Designing a minibinder against universal stress protein UspA

The target, UspA from Xanthomonadales: MRDILVHISRYPNWTGGVEYAAHLAAALGAALTGAYVYPSPLYMMPPYGSPELLSAMIENAQSMEEGALRVREAFAAWAAERGVAHTNWQVAEGYLPDTLGQICNWHDLLVVERDPDLLWGAPQALATLMLQVGVPCVVVPGDRRFASAPRRVALAWNGAPEAARAIHAAIPLLRGAEAVFLLCGDRRDLYSGASFKPPFSMTEHLARHGVAVQRRVVDAADEEAGTALLAASADCGADFLVMGAYGRSRFSEWAFGGATRQVLAEAPMPVLMRH

The starting binder, 76 residues long: MEDLKFLHFFVMETLELAASIKSFQKIVKLYFKFLKKQLKKAIKEGDEEKIEFILDAMEELKEIKKKIMKKFKKEQ

This is the structural model for those sequences.
């Protein structure tokens, strides 16, 4: 992880999500890109009799662009105070999922903030953003601030490809953590119904990457997976959760869709998701 | 109908990011005026789904106005 992108919803009072992105970048020695995206007035299809609204929207967009461009140096200075040596500042006009999706192609990670009071901070909107980008997403709770990069990390492991991709993406953060907990279902149930039962161990795989894990069994039905993951994470004192999103492991998309939606809405810690 | 839904989301996003209180108030005022025109048109056309959407949009606009004005007062 060498290039971290964070969505900027407001400036210059940097949010807790932006601060958390700086913690990640500093811990990894990564560059941090702040991306401020404002709506395009081109989405205004003026109906007959509303040129005044279009004009007001155009004036507002010009003011947004001008204001955002002026804070490039302030962002760089703010990030440098937090140990981030290299920053980029991107101001763009557009539809947020498309625009972040394009910018993400030059980054390893997207950081977004959950804030139910904002259109792009609501859980359903965060799901839309995550599905549009080709990189892992860290969703940071917007109602609190976190003092550091991950220290106690919970990994949700269900044998699905999305979970594997999330864990693999997290490895650089796992190496820096003080403790890592592998949250598994009952091992005998992980591959029930499969003709081939792989003889591999995620514990051993992570050990080859220099990551020691403590295994924890999570006993819950698929429809309760989100609640169980959050409870098990709390029991471990986890300040960071890693999970696959919208996976279809052995069941319908519902099983992971429900857990993903619940974690997006309720997780009290930052969550790395990969779909 | 999809054009109106997309426009509404776009305007609400713009209001969340408004550059100033004056810009915010101007856009709110003009968007209410626009929604009133759209409501009259939907009523003439008998488009019940559109009528309900516009009434809901007007309520959402009132709520975001109240919320953002409260936020500005707290920052003082």
């Amino acid at each position: 992880m060498r290039d971290i992108l964070v969505h900027i919803s407001r400036y210059p009072n940097w949010t807790g999500g932006v601060e958390y992105a700086a913690h990640l970048a500093a811990a990894l020695g990564a560059a941090l890109t702040g991306a401020y995206v404002y709506p395009s007035p081109l989405y205004m299809m003026p109906p007959y009799g509303s040129p005044e609204l279009l004009s007001a929207m155009i004036e507002n967009a010009q003011s947004m662009e001008e204001g955002a461009l002026r804070v490039r140096e302030a962002f760089a200075a703010w990030a440098a105070e937090r140990g981030v040596a290299h920053t980029n500042w991107q101001v763009a006009e557009g539809y947020l999922p498309d625009t972040l999706g394009q910018i993400c192609n030059w980054h390893d990670l997207l950081v977004v903030e959950r804030d139910p009071d904002l259109l792009w901070g609501a859980p359903q909107a965060l799901a839309t953003l995550m599905l549009q980008v080709g990189v892992p997403c860290v969703v940071v709770p917007g109602d609190r601030r976190f003092a550091s990069a991950p220290r106690r990390v919970a990994l949700a492991w269900n044998g699905a490809p999305e979970a594997a991709r999330a864990i693999h993406a997290a490895i650089p953060l796992l190496r820096g953590a003080e403790a890592v907990f592998l949250l598994c279902g009952d091992r005998r149930d992980l591959y029930s119904g499969a003709s081939f039962k792989p003889p591999f161990s995620m514990t051993e795989h992570l050990a080859r990457h220099g990551v020691a894990v403590q295994r924890r069994v999570v006993d819950a039905a698929d429809e309760e997976a989100g609640t169980a993951l959050l409870a098990a994470s709390a029991d471990c004192g986890a300040d960071f959760l890693v999970m696959g999103a919208y996976g279809r492991s052995r069941f319908s998309e519902w099983a992971f869709g429900g857990a993903t939606r619940q974690v997006l809405a309720e997780a009290p810690m930052p969550v790395l998701m990969r779909h | 109908m999809e054009d109106l839904k997309f426009l509404h989301f776009f305007v609400m996003e713009t209001l969340e990011l408004a550059a100033s209180i004056k810009s915010f108030q101007k856009i709110v005022k003009l968007y209410f005026k626009f929604l009133k025109k759209q409501l009259k048109k939907a009523i003439k056309e008998g488009d019940e789904e559109k009528i309900e959407f516009i009434l809901d949009a007007m309520e959402e606009l009132k709520e975001i106005k109240k919320k953002i004005m409260k936020k500005f007062k707290k920052e003082q």

The binder's first helix lies across a largely hydrophobic target surface running from Tyr36 to Tyr48, and reaches the loop carrying Leu118, Leu119 and Trp120. Its second helix rests against the target helix spanning Glu52 to Met64. All structures and effects on binding here are computed estimates, not measurements. Every mutation is in the binder, and each mutant is compared with the baseline, the best design so far.

1. Does Phe6Met/Leu17Val/Leu30Ile make the binder stick better? No, predicted binding is worse. In the first helix, Met6 trades the target's Tyr43 for Pro46, giving up a pairing of aromatic rings, while Val17 adds contact with target Tyr36. Ile30, in the second helix, keeps leucine's partners. The lost ring may matter, as may two beta-branched side chains, which suit helices less well than leucine.

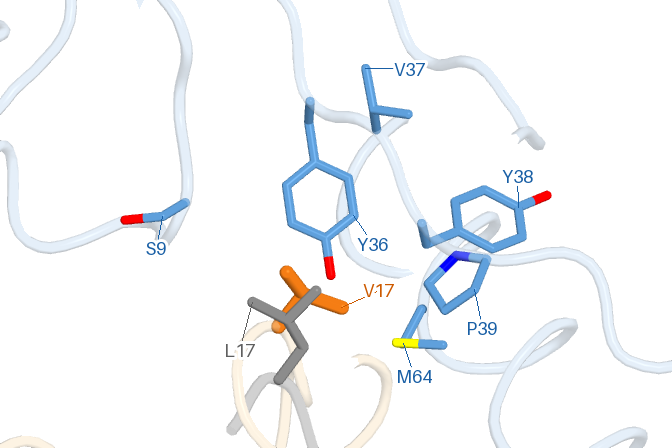
Leu17Val near target Tyr36, Tyr38 and Met64, with the old side chain gray, the new one orange and target residues blue. In every panel, a dashed line is a polar contact in that particular model; the discussion ignores those that don't recur across predictions.

2. Is Phe9Gln/Phe10Trp/Val11Ser better, worse or the same? Worse, by prediction. Gln9 leaves the target's Leu119 and Trp120, and Ser11 only grazes the Met57 that valine lay against. Trp10 hydrogen-bonds to the target's Ser40 backbone but loses Pro41 and Met57. One new bond probably cannot repay so much lost hydrophobic contact.

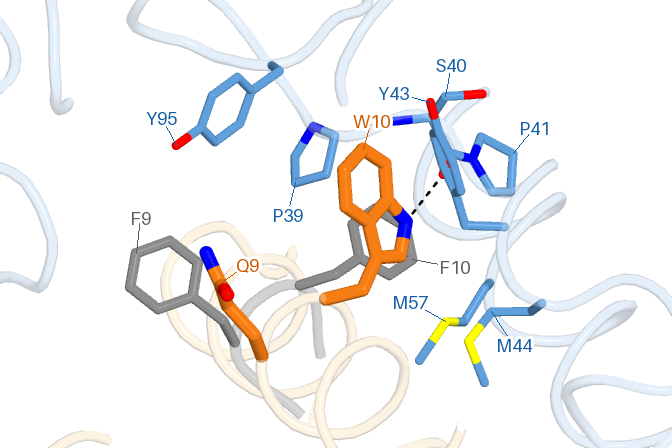
Phe10Trp and Phe9Gln with target Pro39, Ser40, Tyr43, Met44, Met57 and Tyr95.

3. Would you keep Asp3Gln/Phe10Leu/Leu17Met or drop it? Keep it; predicted binding improves, and this becomes the baseline. Gln3 reaches the target's Tyr48, where aspartate had no lasting partner. Flexible Met17 adds target Tyr36 to Tyr38 and Met64. Leu10 touches fewer residues than phenylalanine but retains target Pro39, Met44 and Met57. Broader coverage at both ends of the helix may explain the gain, though no single mutation can be credited.

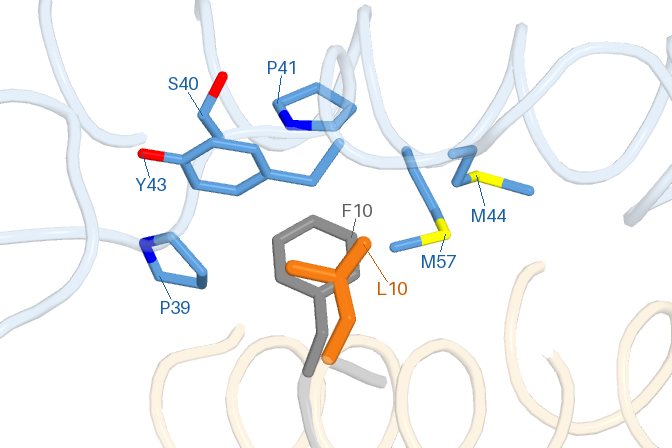
Phe10Leu among target Pro39, Ser40, Pro41, Tyr43, Met44 and Met57.

4. Does Phe6Leu/Leu30Lys/Phe34His strengthen binding? No, it is predicted to weaken it. Leu6 lets go of the target's Tyr43, and in the second helix His34 shifts from target Tyr48 and Gly49 to Ser50. Lys30 gains a salt bridge to target Glu52, but an exposed charge pair is often worth little, plausibly less than two phenylalanine contacts.

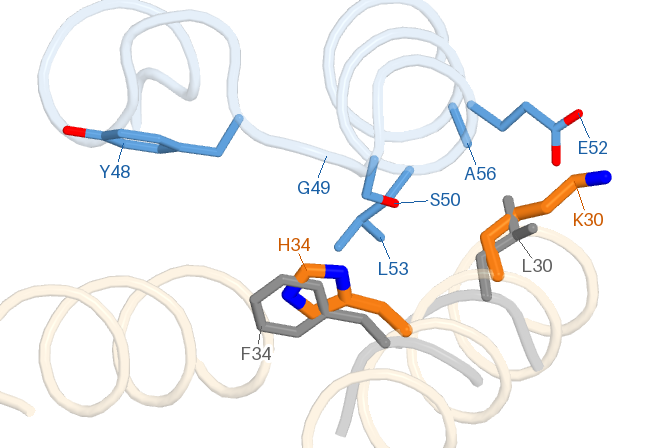
Leu30Lys and Phe34His beside target Tyr48, Gly49, Ser50, Glu52 and Leu53.

5. How does Leu4Ile/Tyr31Val/Gln38Lys compare with the baseline? It is far worse in the prediction. Positions 4 and 38 only brushed the target to begin with, and Val31 still meets its Leu53. However, the binder's Leu10 and Val11 both lose target Met57. Removing the large ring at 31 may change how the two helices sit together.

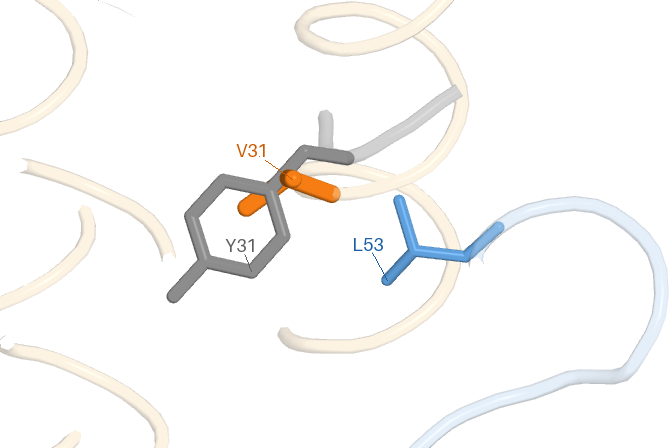
Tyr31Val next to target Leu53.

6. Should we keep Gln3Asn/Phe34Leu? Either way; predicted binding hardly shifts, so the baseline stays. Asn3 holds the target's Tyr48 and adds Met45. Leu34 only skims the loop where phenylalanine rested, while the binder's Gln38 settles against target Tyr48. Small gains and losses seem to cancel.

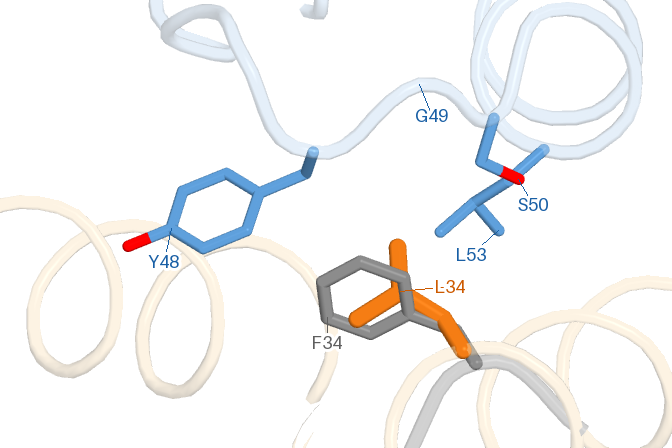
Phe34Leu near target Tyr48, Gly49, Ser50 and Leu53.

7. Does Leu7Asn/Thr14Asn help the binder hold on? Yes, predicted binding improves, and both asparagines join the baseline. Leu7 lay against the target's Met44 and Tyr48; Asn7 keeps Met44 and hydrogen-bonds to the backbone of Met45 and Pro47. Thr14 made only glancing contacts, whereas Asn14 bonds to target Asn60 and the backbone of Met57. A short amide can both donate and accept hydrogen bonds, which suits exposed backbone. The gain comes even though the binder's Lys26 loses its salt bridge to target Glu59.

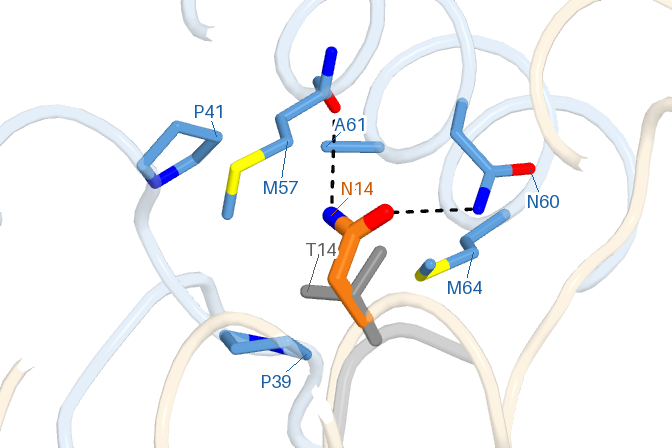
Thr14Asn with target Pro39, Met57, Asn60, Ala61 and Met64.

8. Is Gln3Phe/Val11Ser/Glu13Val better, worse or the same? Far worse, as modelled, and the binder shifts on the target. Glu13 lay against the target's Pro39 and Trp120 and hydrogen-bonded to the latter; valine does neither. Ser11 loses target Met44 and Met57, and Phe3 finds no stable partner. The first helix appears to have surrendered too many anchors at once.

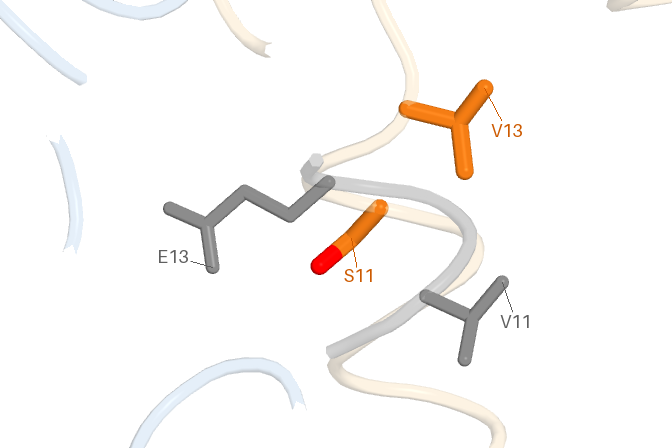
Glu13Val and Val11Ser, with the old binder laid onto the new pose and no target residue near enough to draw.

9. Would you keep Glu16Met/Lys26Arg/Tyr31Phe? Drop it; predicted binding suffers badly. Met16 still touches the target's Leu118 and Leu119 but lacks glutamate's hydrogen bond to the Leu119 backbone. Arg26 restores the salt bridge to target Glu59, and Phe31 stays on Leu53. The missing bond is a reasonable suspect, although the lost tyrosine hydroxyl or the bulkier arginine could contribute.

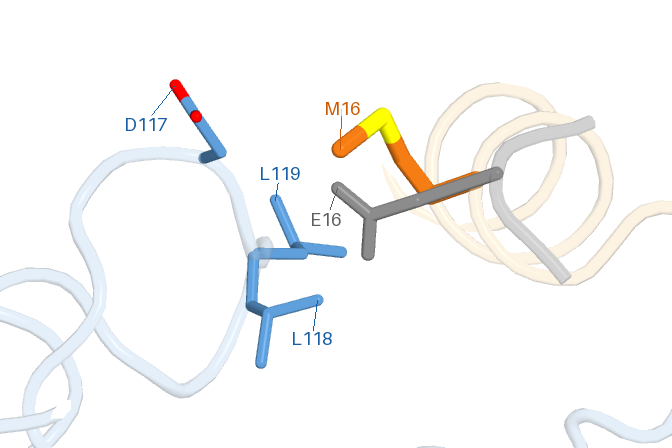
Glu16Met beside target Asp117, Leu118 and Leu119.

10. Does Phe6Arg/Asn7Leu/Ser23Leu make the binder stick better? No, predicted binding stays roughly where it was. Arg6 moves from the target's Tyr43 to Met44, and Leu7 exchanges backbone hydrogen bonds for contact with Tyr48 and Leu53. In the second helix, Leu23 gives up serine's bond to target Glu59 but lies against it and Asn60. Packing seems able to replace polar contacts here.

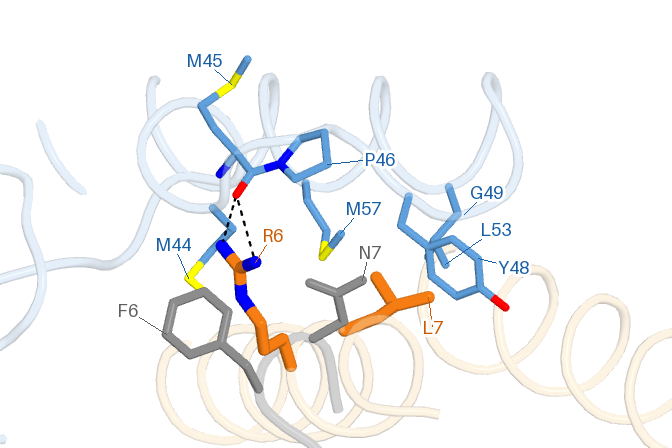
Asn7Leu and Phe6Arg near target Met44, Met45, Tyr48 and Leu53.

11. Where does Ser23Leu/Ile27Val stand against the baseline? About the same, by prediction, so it is not adopted. Leu23 again covers the target's Glu59 and Asn60. The smaller Val27 keeps target Ala56 and Met57 but loses Leu53 and Asn60, and the backbone at binder positions 19 and 20 stops bonding to Asn60. The added bulk at 23 may offset these losses.

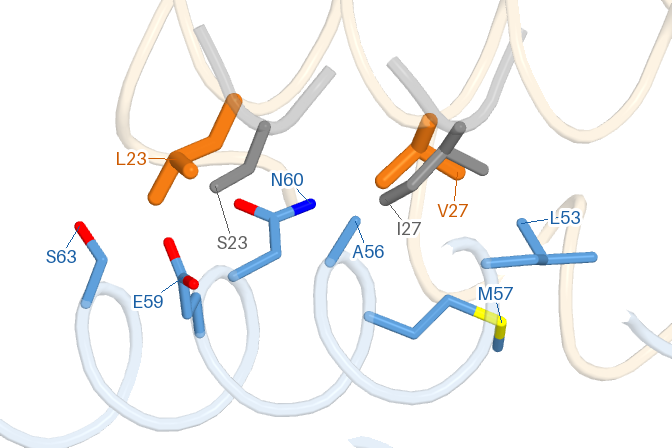
Ile27Val and Ser23Leu along target Leu53, Ala56, Met57, Glu59 and Asn60.

12. Keep or drop Phe6Arg/Asn7Leu/Lys37Glu? Either way; computed binding holds level, and the baseline stands. Arg6 now bonds to the backbone of target Tyr43, Leu7 meets Met44, Tyr48 and Leu53, and position 37 stays clear of the target with either charge. Asn7 has now been replaced twice without a net cost, hinting that Asn14 mattered more in mutant 7, although Arg6 could be compensating.

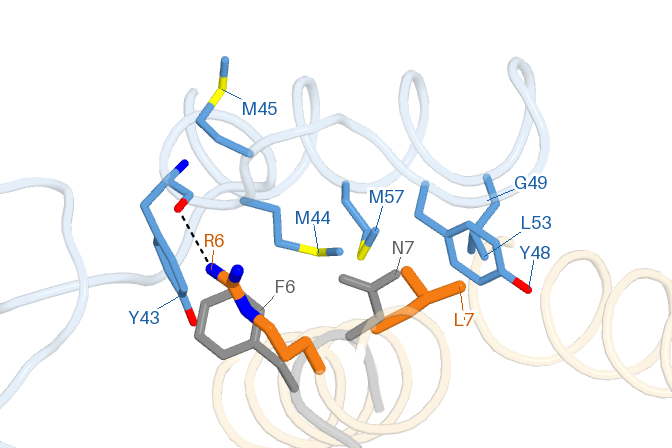
Asn7Leu and Phe6Arg with target Tyr43, Met44, Tyr48 and Leu53.

13. Does Ile27Leu/Phe34Tyr tighten the interaction? No, predicted binding is much worse. Leu27 loses the target's Leu53, while Tyr34 moves onto it, abandoning Pro47, Tyr48 and Gly49. The binder's Asn14 also loses its hold on target Met57. Leucine at 34 loosened the loop contact without a net penalty, so the disturbance around Met57 may be the greater problem.

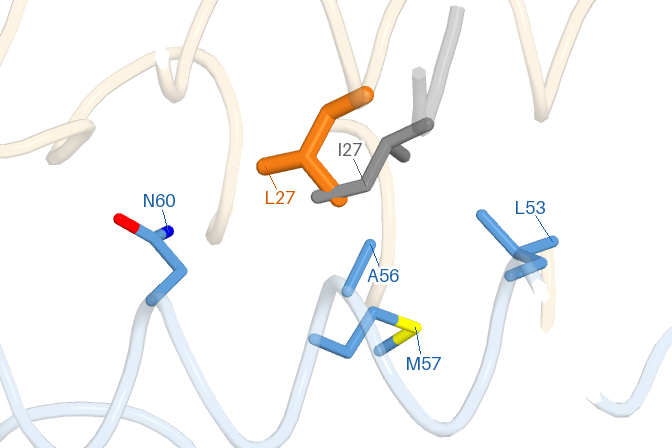
Ile27Leu facing target Leu53, Ala56, Met57 and Asn60.

14. Is Asn7Tyr/Asn14Arg better, worse or the same? Far worse, the prediction says. Tyr7 touches the target's Tyr43 and Met44 but forms neither of asparagine's backbone bonds. Arg14 still bonds to target Asn60, yet switches from the backbone of Met57 to that of Pro39. Since leucine was tolerated at 7, lost bonds there are probably not the whole story; these large side chains may crowd the interface.

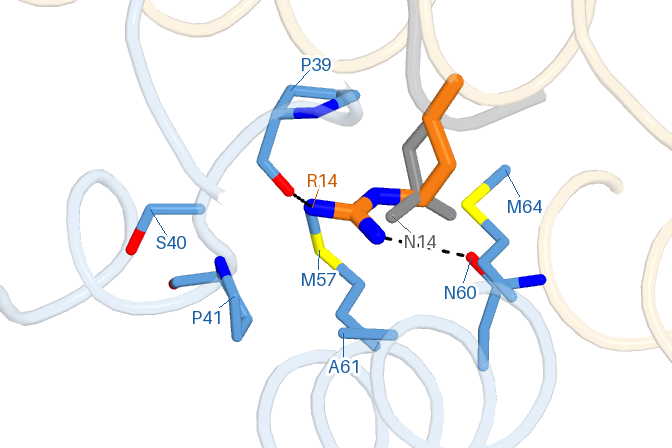
Asn14Arg among target Pro39, Met57, Asn60 and Met64.

15. Would you keep Glu16Arg/Ile27Glu/Leu30Ile? Drop it; predicted binding falls sharply. Arg16 loses the target's Leu118 and Leu119 altogether, including the backbone bond. Glu27 bonds to target Asn60 but puts a charge against nonpolar Ala56 and Met57, where shedding water is likely to be costly. Ile30 keeps leucine's partners, and the binder's Asn14 loses its bond to the Met57 backbone.

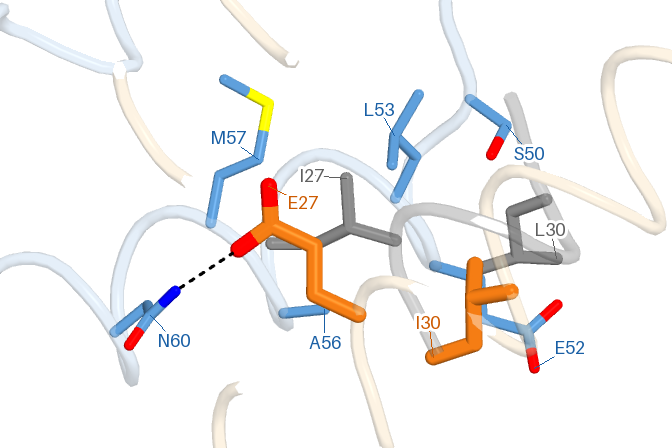
Ile27Glu and Leu30Ile against target Glu52, Leu53, Ala56, Met57 and Asn60.

16. Does Phe9Tyr/Lys67Arg improve the grip? No, modelled binding is worse. Tyr9 gains a hydrogen bond to the target's Trp120 but leaves Leu119, and the binder's Glu13 stops lying against Trp120. Arg67, in the third helix, preserves lysine's bond to the backbone of target Asp117. The added hydroxyl may disrupt a snug fit around the tryptophan.

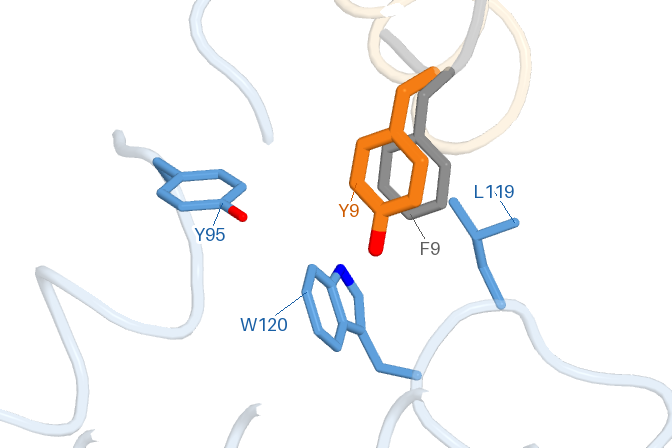
Phe9Tyr near target Tyr95, Leu119 and Trp120.

17. Is Ser23Leu/Ile27Val/Leu30Ala better, worse or the same? Better, by prediction, and all three are carried forward. Leu23 covers the target's Glu59 and Asn60, Val27 meets Ala56, Met57 and Asn60, and Ala30 retains Glu52 and Leu53. Mutant 11 had the first two mutations and was neutral, so Leu30Ala makes the difference in this setting. Small, helix-friendly alanine may let the binder settle closer: its Gln3, Leu4 and Asn7 all gain contact with target Tyr48.

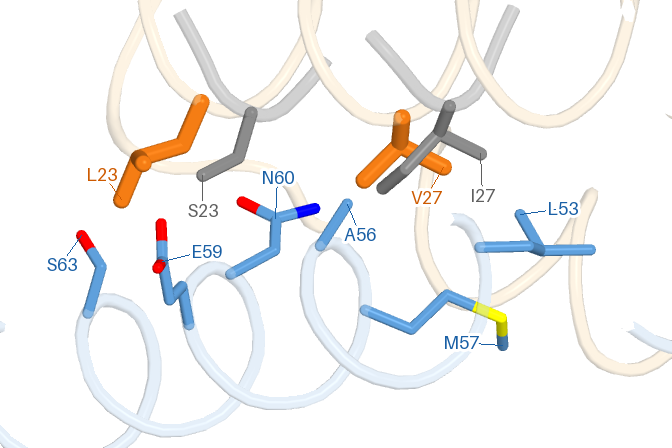
Ile27Val and Ser23Leu beside target Ala56, Met57, Glu59 and Asn60.

Mutant 17 is the best design overall, with a confidently modelled interface and far better predicted binding than the start. It carries Asp3Gln/Leu7Asn/Phe10Leu/Thr14Asn/Leu17Met/Ser23Leu/Ile27Val/Leu30Ala.

Its sequence: MEQLKFNHFLVMENLEMAASIKLFQKVVKAYFKFLKKQLKKAIKEGDEEKIEFILDAMEELKEIKKKIMKKFKKEQ

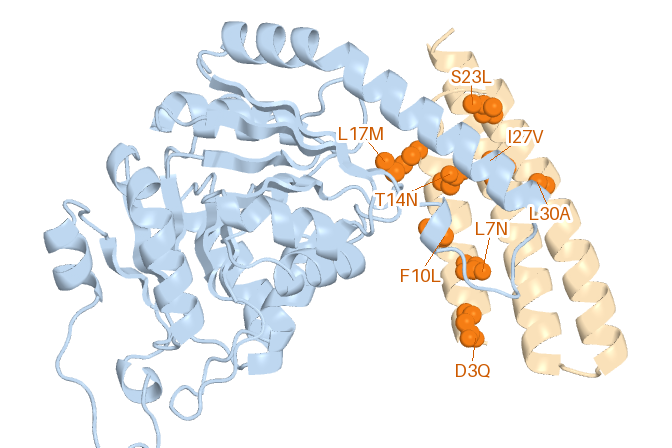
The whole final complex, target pale blue and binder pale orange, with side chains that differ from the start as orange spheres.

So what does this target want? Most mutations came in groups, so the lessons are inferences. Along the binder's first helix, the predictions favor hydrophobic side chains: Phe9 on the target's Leu119 and Trp120, Leu10 and Val11 around Met57, and Met17 on Tyr36, Tyr38 and Met64. They favor well-placed hydrogen bonds among these: Glu13 to target Trp120, Glu16 to the Leu119 backbone, and Asn14 to Asn60 and the Met57 backbone. Binder positions 3 and 7 suit amides near target Met45 and Tyr48, though Leu7 paired with Arg6 does about as well.

On the second helix, the predictions favor compact nonpolar residues facing the target helix, isoleucine or valine at 27 and especially alanine at 30, with Tyr31 on target Leu53 and Phe34 by Tyr48. They argue against serine at 11, great bulk at 7 and 14, charge at 27, and replacing Glu13, Glu16 or Tyr31. They also discourage trading hydrophobic contact for a lone salt bridge, or assuming that a chemically similar substitution is harmless.